# Side-chain preferences of a minibinder against a DjlA N-terminal domain protein

A tryptophan, the only one in the target chain, stood out at one end of a largely hydrophobic binding site. The target was a co-chaperone DjlA N-terminal domain-containing protein from Gammaproteobacteria, and the binder was an 81-residue minibinder of three helices. All structures and binding effects described here were computed, and none was measured.

Target sequence: MFEAFKSWLKQSNQPQKLFDHRDEEEIHVALAHLLYHIISIDKMESSREKETFCEIMREEFELNDEQIGQLYHYVESLNSDFHNDLQTINAHLVKNPHLKMAFMQKLIHMMSLDGVSNAELDVFYDAMRVVFPELEPKSAI

Starting binder: PSPEEKEEKALLDKVLIPINKILIKEILKLIDELKDGANGHEKRLFKYFKEFIDEAEEFDPEILLAWLMFALLMLKILKAQ

In silico complex, binder last:
Amino acid sequence: MFEAFKSWLKQSNQPQKLFDHRDEEEIHVALAHLLYHIISIDKMESSREKETFCEIMREEFELNDEQIGQLYHYVESLNSDFHNDLQTINAHLVKNPHLKMAFMQKLIHMMSLDGVSNAELDVFYDAMRVVFPELEPKSAI
Amino acid sequence: PSPEEKEEKALLDKVLIPINKILIKEILKLIDELKDGANGHEKRLFKYFKEFIDEAEEFDPEILLAWLMFALLMLKILKAQ
């Protein structure tokens, strides 16, 4: 019984890239903008949050520090609406439960670095609905 | 998917269904523990979790497991802080 469950969990913990078409600027911007929104949400941008931003961008897109810095400044200049970012991310997310888990793990890791704020709970709420659209109550649409 | 992949999925689902039921019970327990002190943001999240759980039997067991694990993780974080 638990062997199949343990195997399933092991697949979710393996290093893997989250996105199709990883070289496209569209997905770089969307992920960076979402993560920046989380970093800026309480106006207390911590060094741990900025370091985690850089780690995620390096891991997913293999960007160097100069590219990451340019991207951070670019998304800092955009308006604050993250809902389009979630739609873009979901469109590029490789569709299986393990990659949905891997994305959500990174998101929660970022949110929880300095405790989860009410505004971060709202991001979590919206992310759960976008990433798991199969699971929306039928009455919602 | 190959016949082998379909058989593997069926065996996995058979294992995951009882695990998902256990996770649902834990989620509902944590919501009950947290609800009296919850703010509006937390109450909206708890309502979403409960509404979703009411339809849980209709969902693919693997996708449901992923969702349940993050619902449970967030509840544990909220309890700890």
């Amino acid at each position: 019984m638990f062997e199949a469950f343990k195997s399933w969990l092991k697949q979710s913990n393996q290093p893997q890239k989250l996105f199709d078409h990883r070289d496209e600027e569209e997905i770089h911007v969307a992920l960076a903008h979402l993560l920046y929104h989380i970093i800026s949400i309480d106006k207390m941008e911590s060094s741990r949050e900025k370091e985690t931003f850089c780690e995620i961008m390096r891991e997913e897109f293999e960007l160097n520090d100069e590219q990451i810095g340019q991207l951070y400044h670019y998304v800092e200049s955009l308006n604050s609406d993250f809902h389009n970012d979630l739609q873009t991310i979901n469109a590029h997310l490789v569709k299986n439960p393990h990659l949905k888990m891997a994305f959500m793990q990174k998101l929660i890791h970022m949110m929880s670095l300095d405790g989860v704020s009410n505004a971060e709970l709202d991001v979590f709420y919206d992310a759960m609905r976008v990433v798991f659209p199969e699971l929306e109550p039928k009455s919602a649409i | 998917p190959s016949p082998e992949e379909k058989e593997e999925k069926a065996l996995l689902d058979k294992v995951l269904i009882p695990i998902n039921k256990i996770l649902i019970k834990e989620i509902l327990k944590l919501i009950d523990e947290l609800k009296d002190g919850a703010n509006g943001h937390e109450k909206r999240l708890f309502k979403y979790f409960k509404e979703f759980i009411d339809e849980a039997e209709e969902f693919d067991p693997e996708i449901l497991l992923a969702w349940l694990m993050f619902a449970l993780l967030m509840l544990k974080i909220l309890k700890a802080q």

In the starting model, binder helix 1 lay against the target's N-terminal residues, including Phe5 and Trp8. Helix 2 ran from target Asn118 past Tyr125 to the C-terminal loop, while helix 3 crossed the target's central surface around Met101 and Phe124. Each variant was compared with the parent sequence, meaning the best design up to that point. Mutations always refer to the binder.

## The target's C-terminal loop and Trp8

When E55D was assessed, the binder was predicted to perform like the parent sequence. Glu55, on binder helix 2, had rested against target Pro137. Aspartate kept the charge but, being one methylene shorter, made no lasting contact, while binder Ile63 gained a contact with target Pro97. The contact with Pro137 appeared to matter little, and the mutation was not retained.

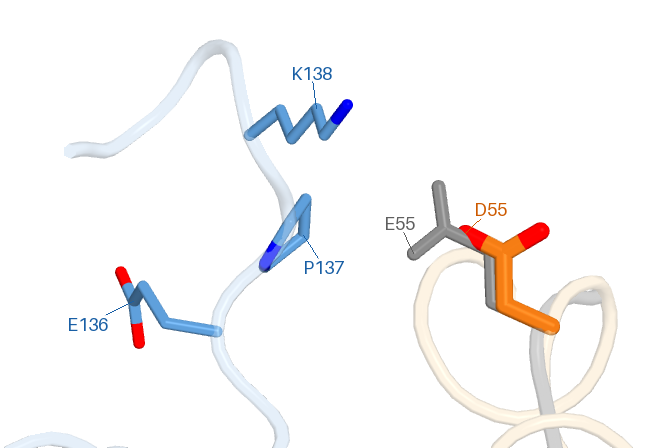
E55D beside target Glu136, Pro137 and Lys138, with the old side chain in gray, the new one in orange and target residues in blue. Dashes in these pictures mark polar contacts in a single prediction; a bond that most other predictions lack is treated as absent in the text.

According to the prediction, E55F/E62L made the binder far worse at holding the target. In the parent sequence, Glu55 touched target Pro137, and Glu62 on helix 3 lay against target Trp8 and Pro97, forming a hydrogen bond with the tryptophan. The variant could not be placed reliably on the target and was discarded. Leucine cannot accept a hydrogen bond from an indole, which may have contributed, although the effects of the two mutations could not be separated.

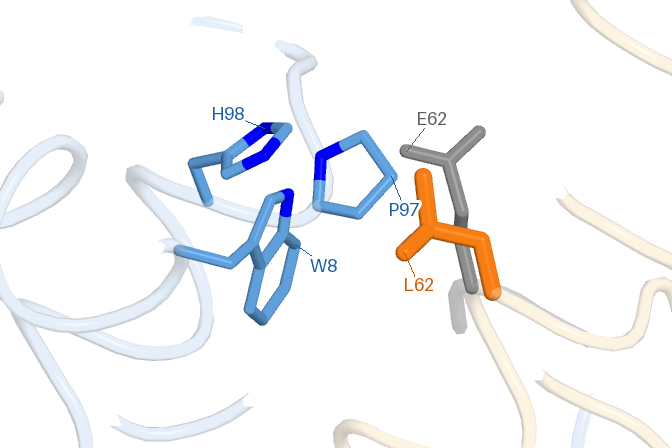
E62L beside target Trp8, Pro97 and His98.

E62K/I63T, within the binding region of helix 3, disfavored binding in the model. Lys62 made no stable contact with the target, giving up the hydrogen bond to Trp8, whereas Thr63 still met target Glu134 and Leu135 as isoleucine had. Target Trp8 also lost binder Leu12 and gained binder Met69. This again suggested a role for a hydrogen-bond acceptor at position 62, though the smaller, more polar threonine may have shared the cost. Neither mutation was kept.

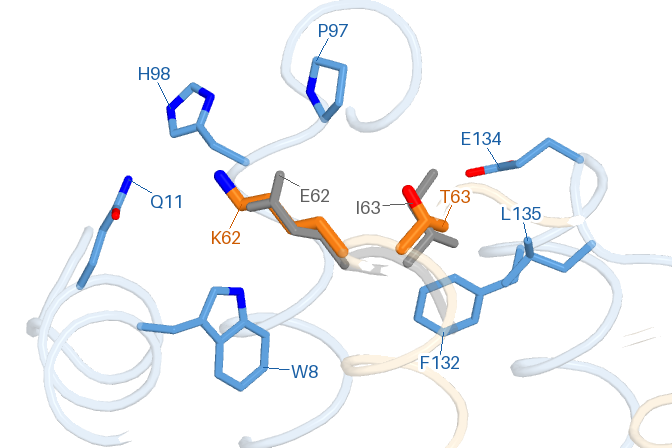
E62K/I63T with target residues including Trp8, Pro97, Glu134 and Leu135.

## The central surface and its border

Y48Q/F49V, compared with the parent sequence, was predicted to reduce affinity sharply. On binder helix 2, Tyr48 had covered target Tyr125, Met128 and Arg129, and Phe49 had met target Phe124. No dependable binding geometry emerged for the variant, which was rejected. Exchanging adjacent aromatic rings for a polar amide and a short branched side chain plausibly removed too much hydrophobic surface from this face.

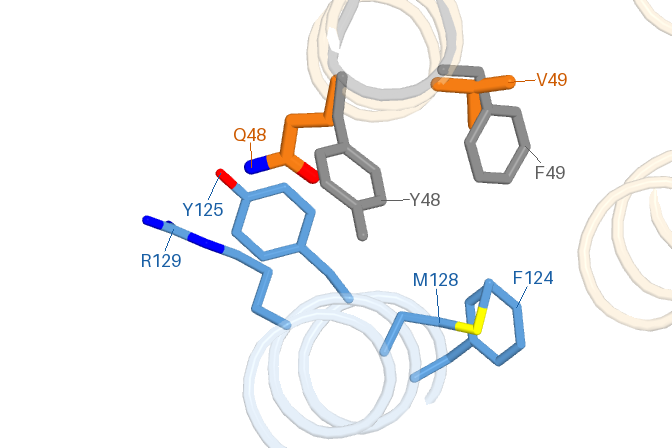
Y48Q/F49V laid onto the pose of the parent sequence, with target Phe124, Tyr125, Met128 and Arg129.

The F59Y/I77L variant brought neither gain nor loss in predicted binding. In the binder loop before helix 3, Tyr59 kept the phenylalanine's contact with target Leu135 and added Glu134. On helix 3, Ile77 had only grazed target Ile108 and Val116, whereas leucine settled against Ser112 and Val116. These conservative exchanges added contact without evident benefit, and the parent sequence was unchanged.

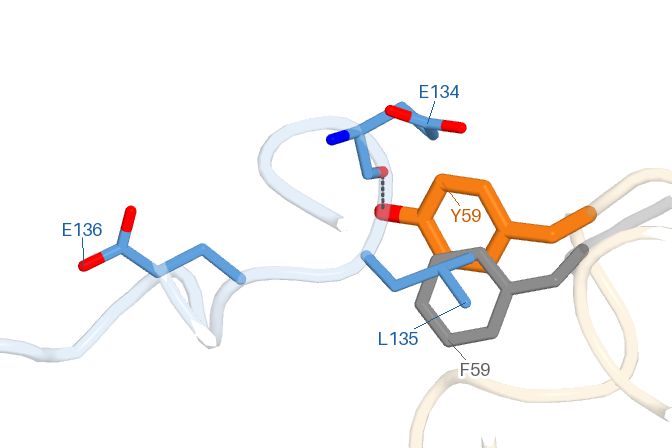
F59Y beside target Glu134, Leu135 and Glu136.

The R44H/F70Y variant was expected to bind the target far worse. Binder Arg44 had formed a salt bridge with target Asp122 and leaned on Tyr125. Binder Phe70 had occupied the middle of the site, among target Met101, Met104, Gln105, Ile108, Phe124 and Met128. The variant yielded no trustworthy complex and was dropped. Burying a tyrosine hydroxyl in such nonpolar surroundings was a likely penalty, but a contribution from His44 could not be excluded.

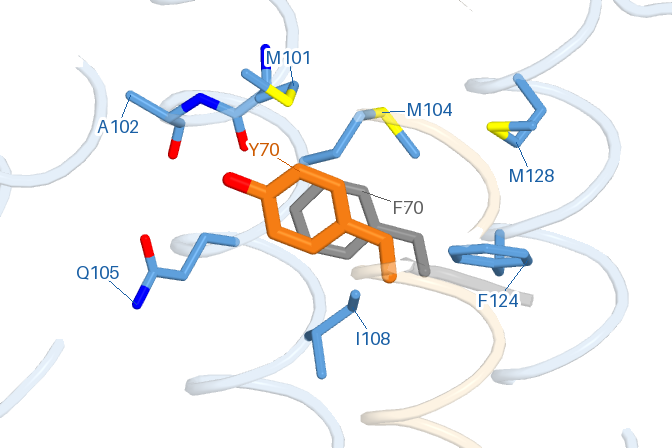
F70Y among target residues including Met101, Met104, Ile108, Phe124 and Met128.

## The target's N-terminal helix

On assessment of L11E/L65Y, the binder was predicted to outperform the parent sequence. Leu65 on helix 3 had touched target Phe5 and Trp8, and tyrosine kept both while extending to Leu9 and Met101. On helix 1, Glu11 brushed target Met1 and Ala4, where leucine had made no persistent contact. Binder Leu12 and Val15 also gained target Phe5, and binder Phe52 gained target Glu136, although binder Met69 lost target Leu9.

The tyrosine ring may have helped by bridging two target helices, and glutamate may have suited a mostly exposed position, but neither was tested alone. Both were carried forward in the new parent sequence.

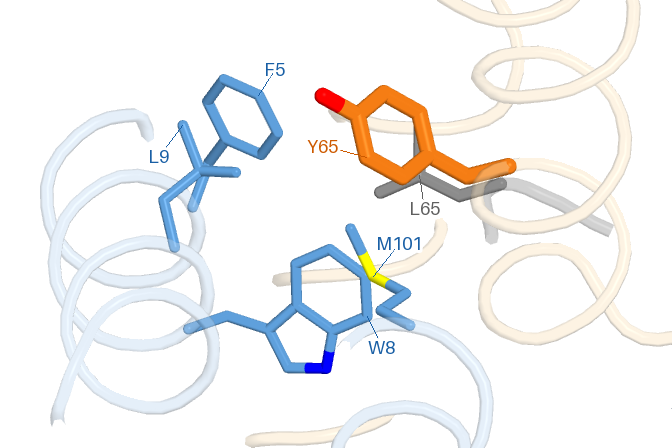
L65Y beside target Phe5, Trp8, Leu9 and Met101.

By the prediction, Y65W made the binder worse at holding the target. Trp65 still reached target Trp8 and Met101 but no longer Phe5 or Leu9. Elsewhere, binder Ala66 lost target Met101 and binder Phe52 lost target Glu136, while binder Phe70 gained target Phe132. The bulkier indole apparently fitted this space less well than a single ring, and Tyr65 was retained.

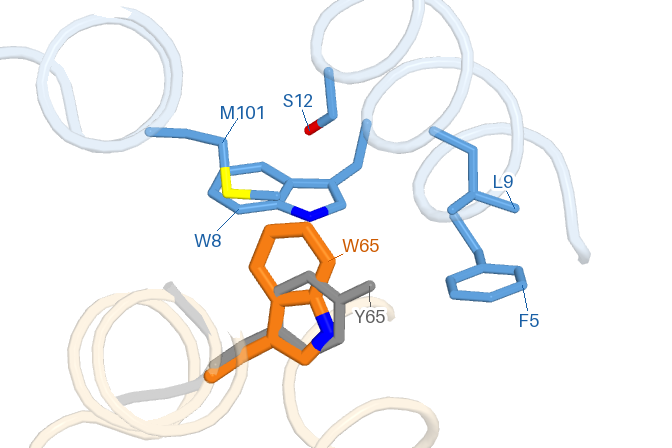
Y65W beside target Phe5, Trp8, Leu9, Ser12 and Met101.

## From target Leu135 to the surface around Phe124

F52M, within the binding region of helix 2, had a neutral influence on computed binding. Methionine preserved the phenylalanine's contacts with target Leu135 and Pro137 but not with Glu136. Binder Glu55 picked up target Lys138, and binder Gln81 lost target Gly115. A flexible hydrophobic side chain seemed an adequate substitute for the ring, but it offered no advantage and was not adopted.

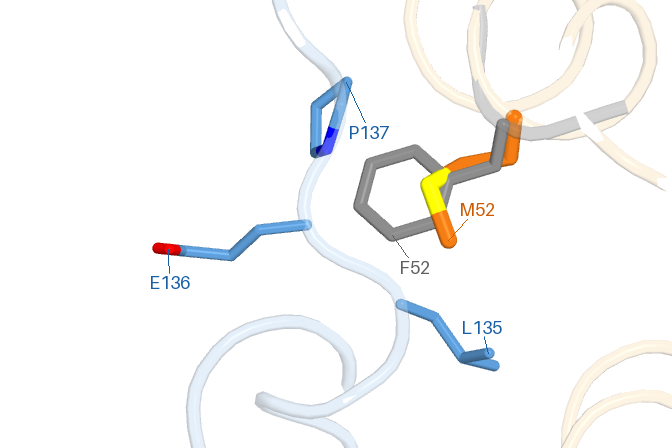
F52M beside target Leu135, Glu136 and Pro137.

Relative to the parent sequence, L45Y/M74F was predicted to reduce affinity greatly. Leu45 on helix 2 had sat against target Phe124 and Tyr125. Tyrosine kept Tyr125 but exchanged Phe124 for Leu121, forming hydrogen bonds to the Leu121 backbone and to Asp122. On helix 3, Phe74 retained the methionine's contacts with target Leu121 and Phe124 and traded Val116 for Ile108.

Binder Arg44, Phe49 and Phe52 meanwhile lost their packing against target Tyr125, Phe124 and Glu136, respectively. The two larger rings may have displaced helix 2, at a cost that the new hydrogen bonds did not repay. The pair was rejected.

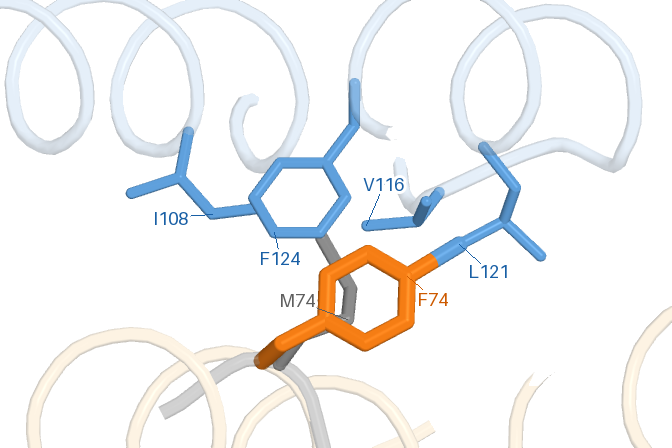
M74F among target Ile108, Val116, Leu121 and Phe124.

The F70I variant was one to keep, with better predicted binding. Ile70 held target Met101, Met104, Phe124 and Met128 but gave up the ring's contacts with Gln105 and Ile108. Along helix 3, Ala66, Met69 and Ile77 gained target Pro97, Met101 and Ser112, respectively, while Tyr65 lost target Leu9. A smaller, fully nonpolar side chain may have let the helix seat more closely, a reading also consistent with the poor result of the variant containing Tyr70. F70I joined the parent sequence.

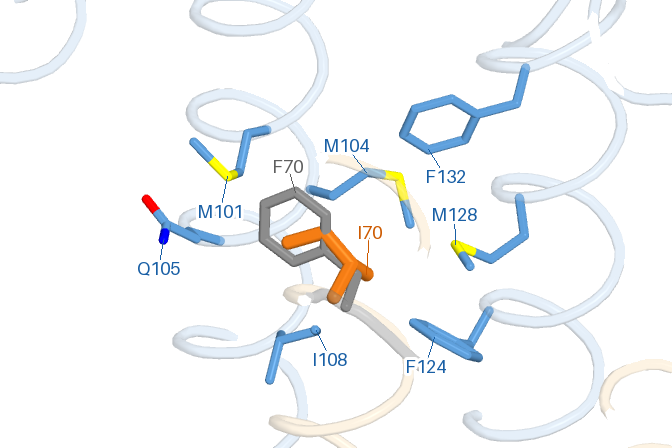
F70I among target residues including Met101, Met104, Gln105, Ile108, Phe124 and Met128.

## The flanks at target Asp122 and Phe5

The R44K variant probably bound the target about as well as the parent sequence, according to the model. Lys44 on helix 2 stayed against target Tyr125 but, despite its positive charge, did not reproduce the arginine's salt bridge with Asp122. Exposed ion pairs often contribute little because water competes for both partners, which may have been the case here. Arg44 remained.

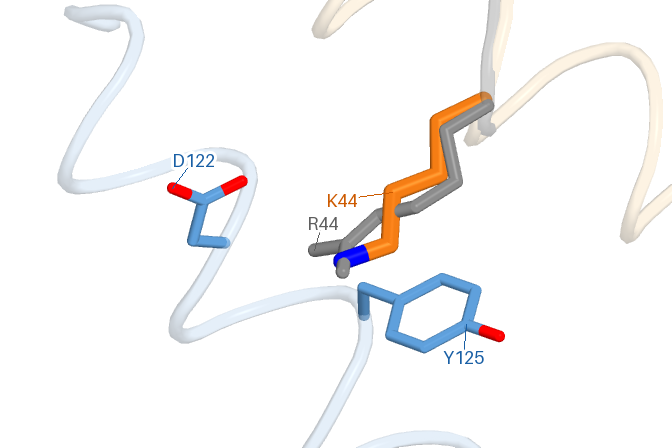
R44K beside target Asp122 and Tyr125.

When L12A/A66V was assessed, the binder matched the parent sequence in predicted performance. Shortening Leu12 on helix 1 removed its contacts with target Ala4, Phe5 and Trp8. On helix 3, Val66 kept the alanine's contacts with target Pro97, Met101 and Phe132 and added Lys100. Either both changes were minor or one offset the other, and neither was carried forward.

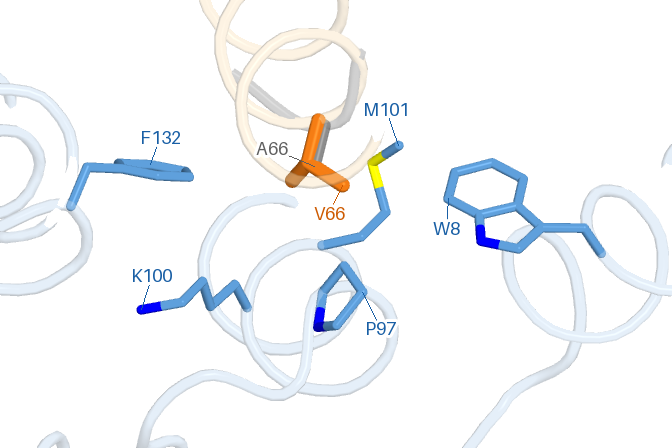
A66V among target Trp8, Pro97, Lys100, Met101 and Phe132.

According to the prediction, V15A left the binder no better or worse at holding the target. Val15 on helix 1 had touched target Met1 and Phe5, and alanine reached only Met1. Binder Leu12, Leu16 and Ile19 also covered that phenylalanine, which may have made the lost contact redundant. The parent sequence kept its valine.

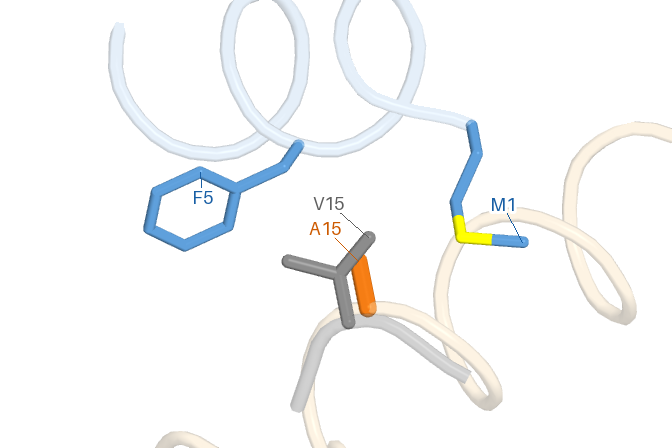
V15A beside target Met1 and Phe5.

R44N, in the binding region of helix 2, had a neutral influence on modelled binding. The short, uncharged asparagine lost the salt bridge with target Asp122 and only skimmed Tyr125. Together with R44K, this implied that position 44 needed neither charge nor length. It also pointed to Tyr70 as the likelier liability in R44H/F70Y, although that variant had a different parent sequence. The mutation was not kept.

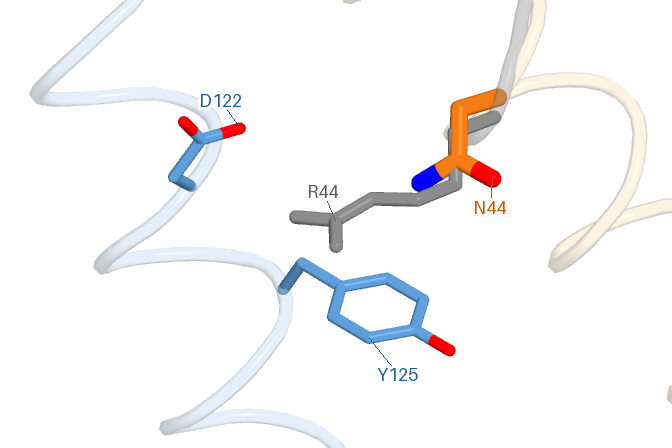
R44N beside target Asp122 and Tyr125.

L12F, compared with the parent sequence, was predicted to preserve affinity. Phe12 met target Ala4, Phe5 and Trp8 just as leucine had, and the distant binder Glu55 gained a hydrogen bond to target Ser139. Taken with the variant containing Ala12, this suggested that the position tolerated a range of sizes. Leu12 was left in place.

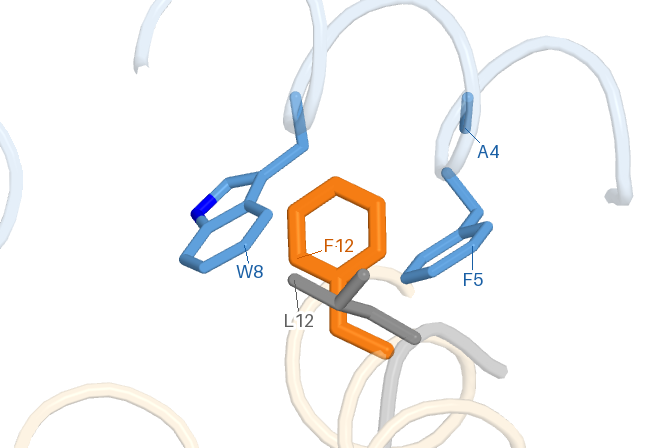
L12F beside target Ala4, Phe5 and Trp8.

## The complete interface

The best design of the series was L11E/L65Y/F70I. It was predicted to bind far better than the starting binder, and its interface was modelled with confidence.

Final binder: PSPEEKEEKAELDKVLIPINKILIKEILKLIDELKDGANGHEKRLFKYFKEFIDEAEEFDPEILYAWLMIALLMLKILKAQ

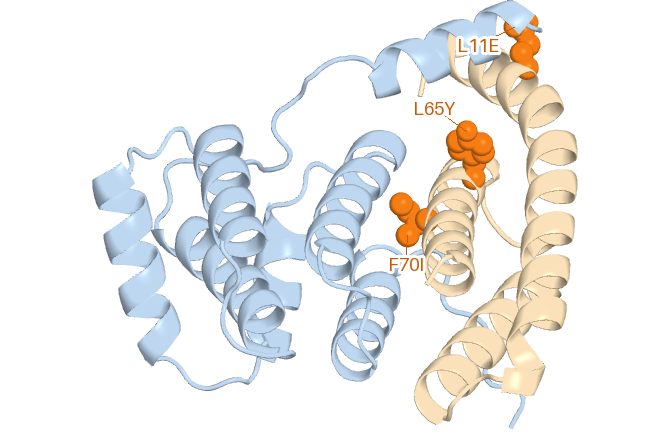
The final complex, with the target in pale blue, the binder in pale orange and the side chains of L11E/L65Y/F70I as orange spheres.

The predictions favored a closely fitted hydrophobic center on binder helix 3. The clearest preference was at position 70, where isoleucine surpassed phenylalanine against target Met101, Met104, Phe124 and Met128. At position 65, tyrosine was favored over tryptophan and, in company with Glu11, over leucine, although its steady contact in the final model had narrowed to target Trp8. Evidence from paired mutations further supported keeping binder Glu62 as a hydrogen-bond acceptor for target Trp8. It likewise supported keeping the binder's aromatic Tyr48 and Phe49 and its nonaromatic Leu45 and Met74 around target Phe124 and Tyr125.

Binder positions 12, 15, 44, 52 and 55 each accepted a substitution with little predicted effect, as did 59, 66 and 77 within pairs. The changes to avoid were those found in the disfavored variants: a hydroxyl-bearing ring at 70, an indole at 65, added bulk at 45 and 74 together, loss of both rings at 48 and 49, and replacement of the carboxylate at 62. Overall, the predictions favored side chains sized to the target's nonpolar surface over larger rings or extra polar contacts at the rim.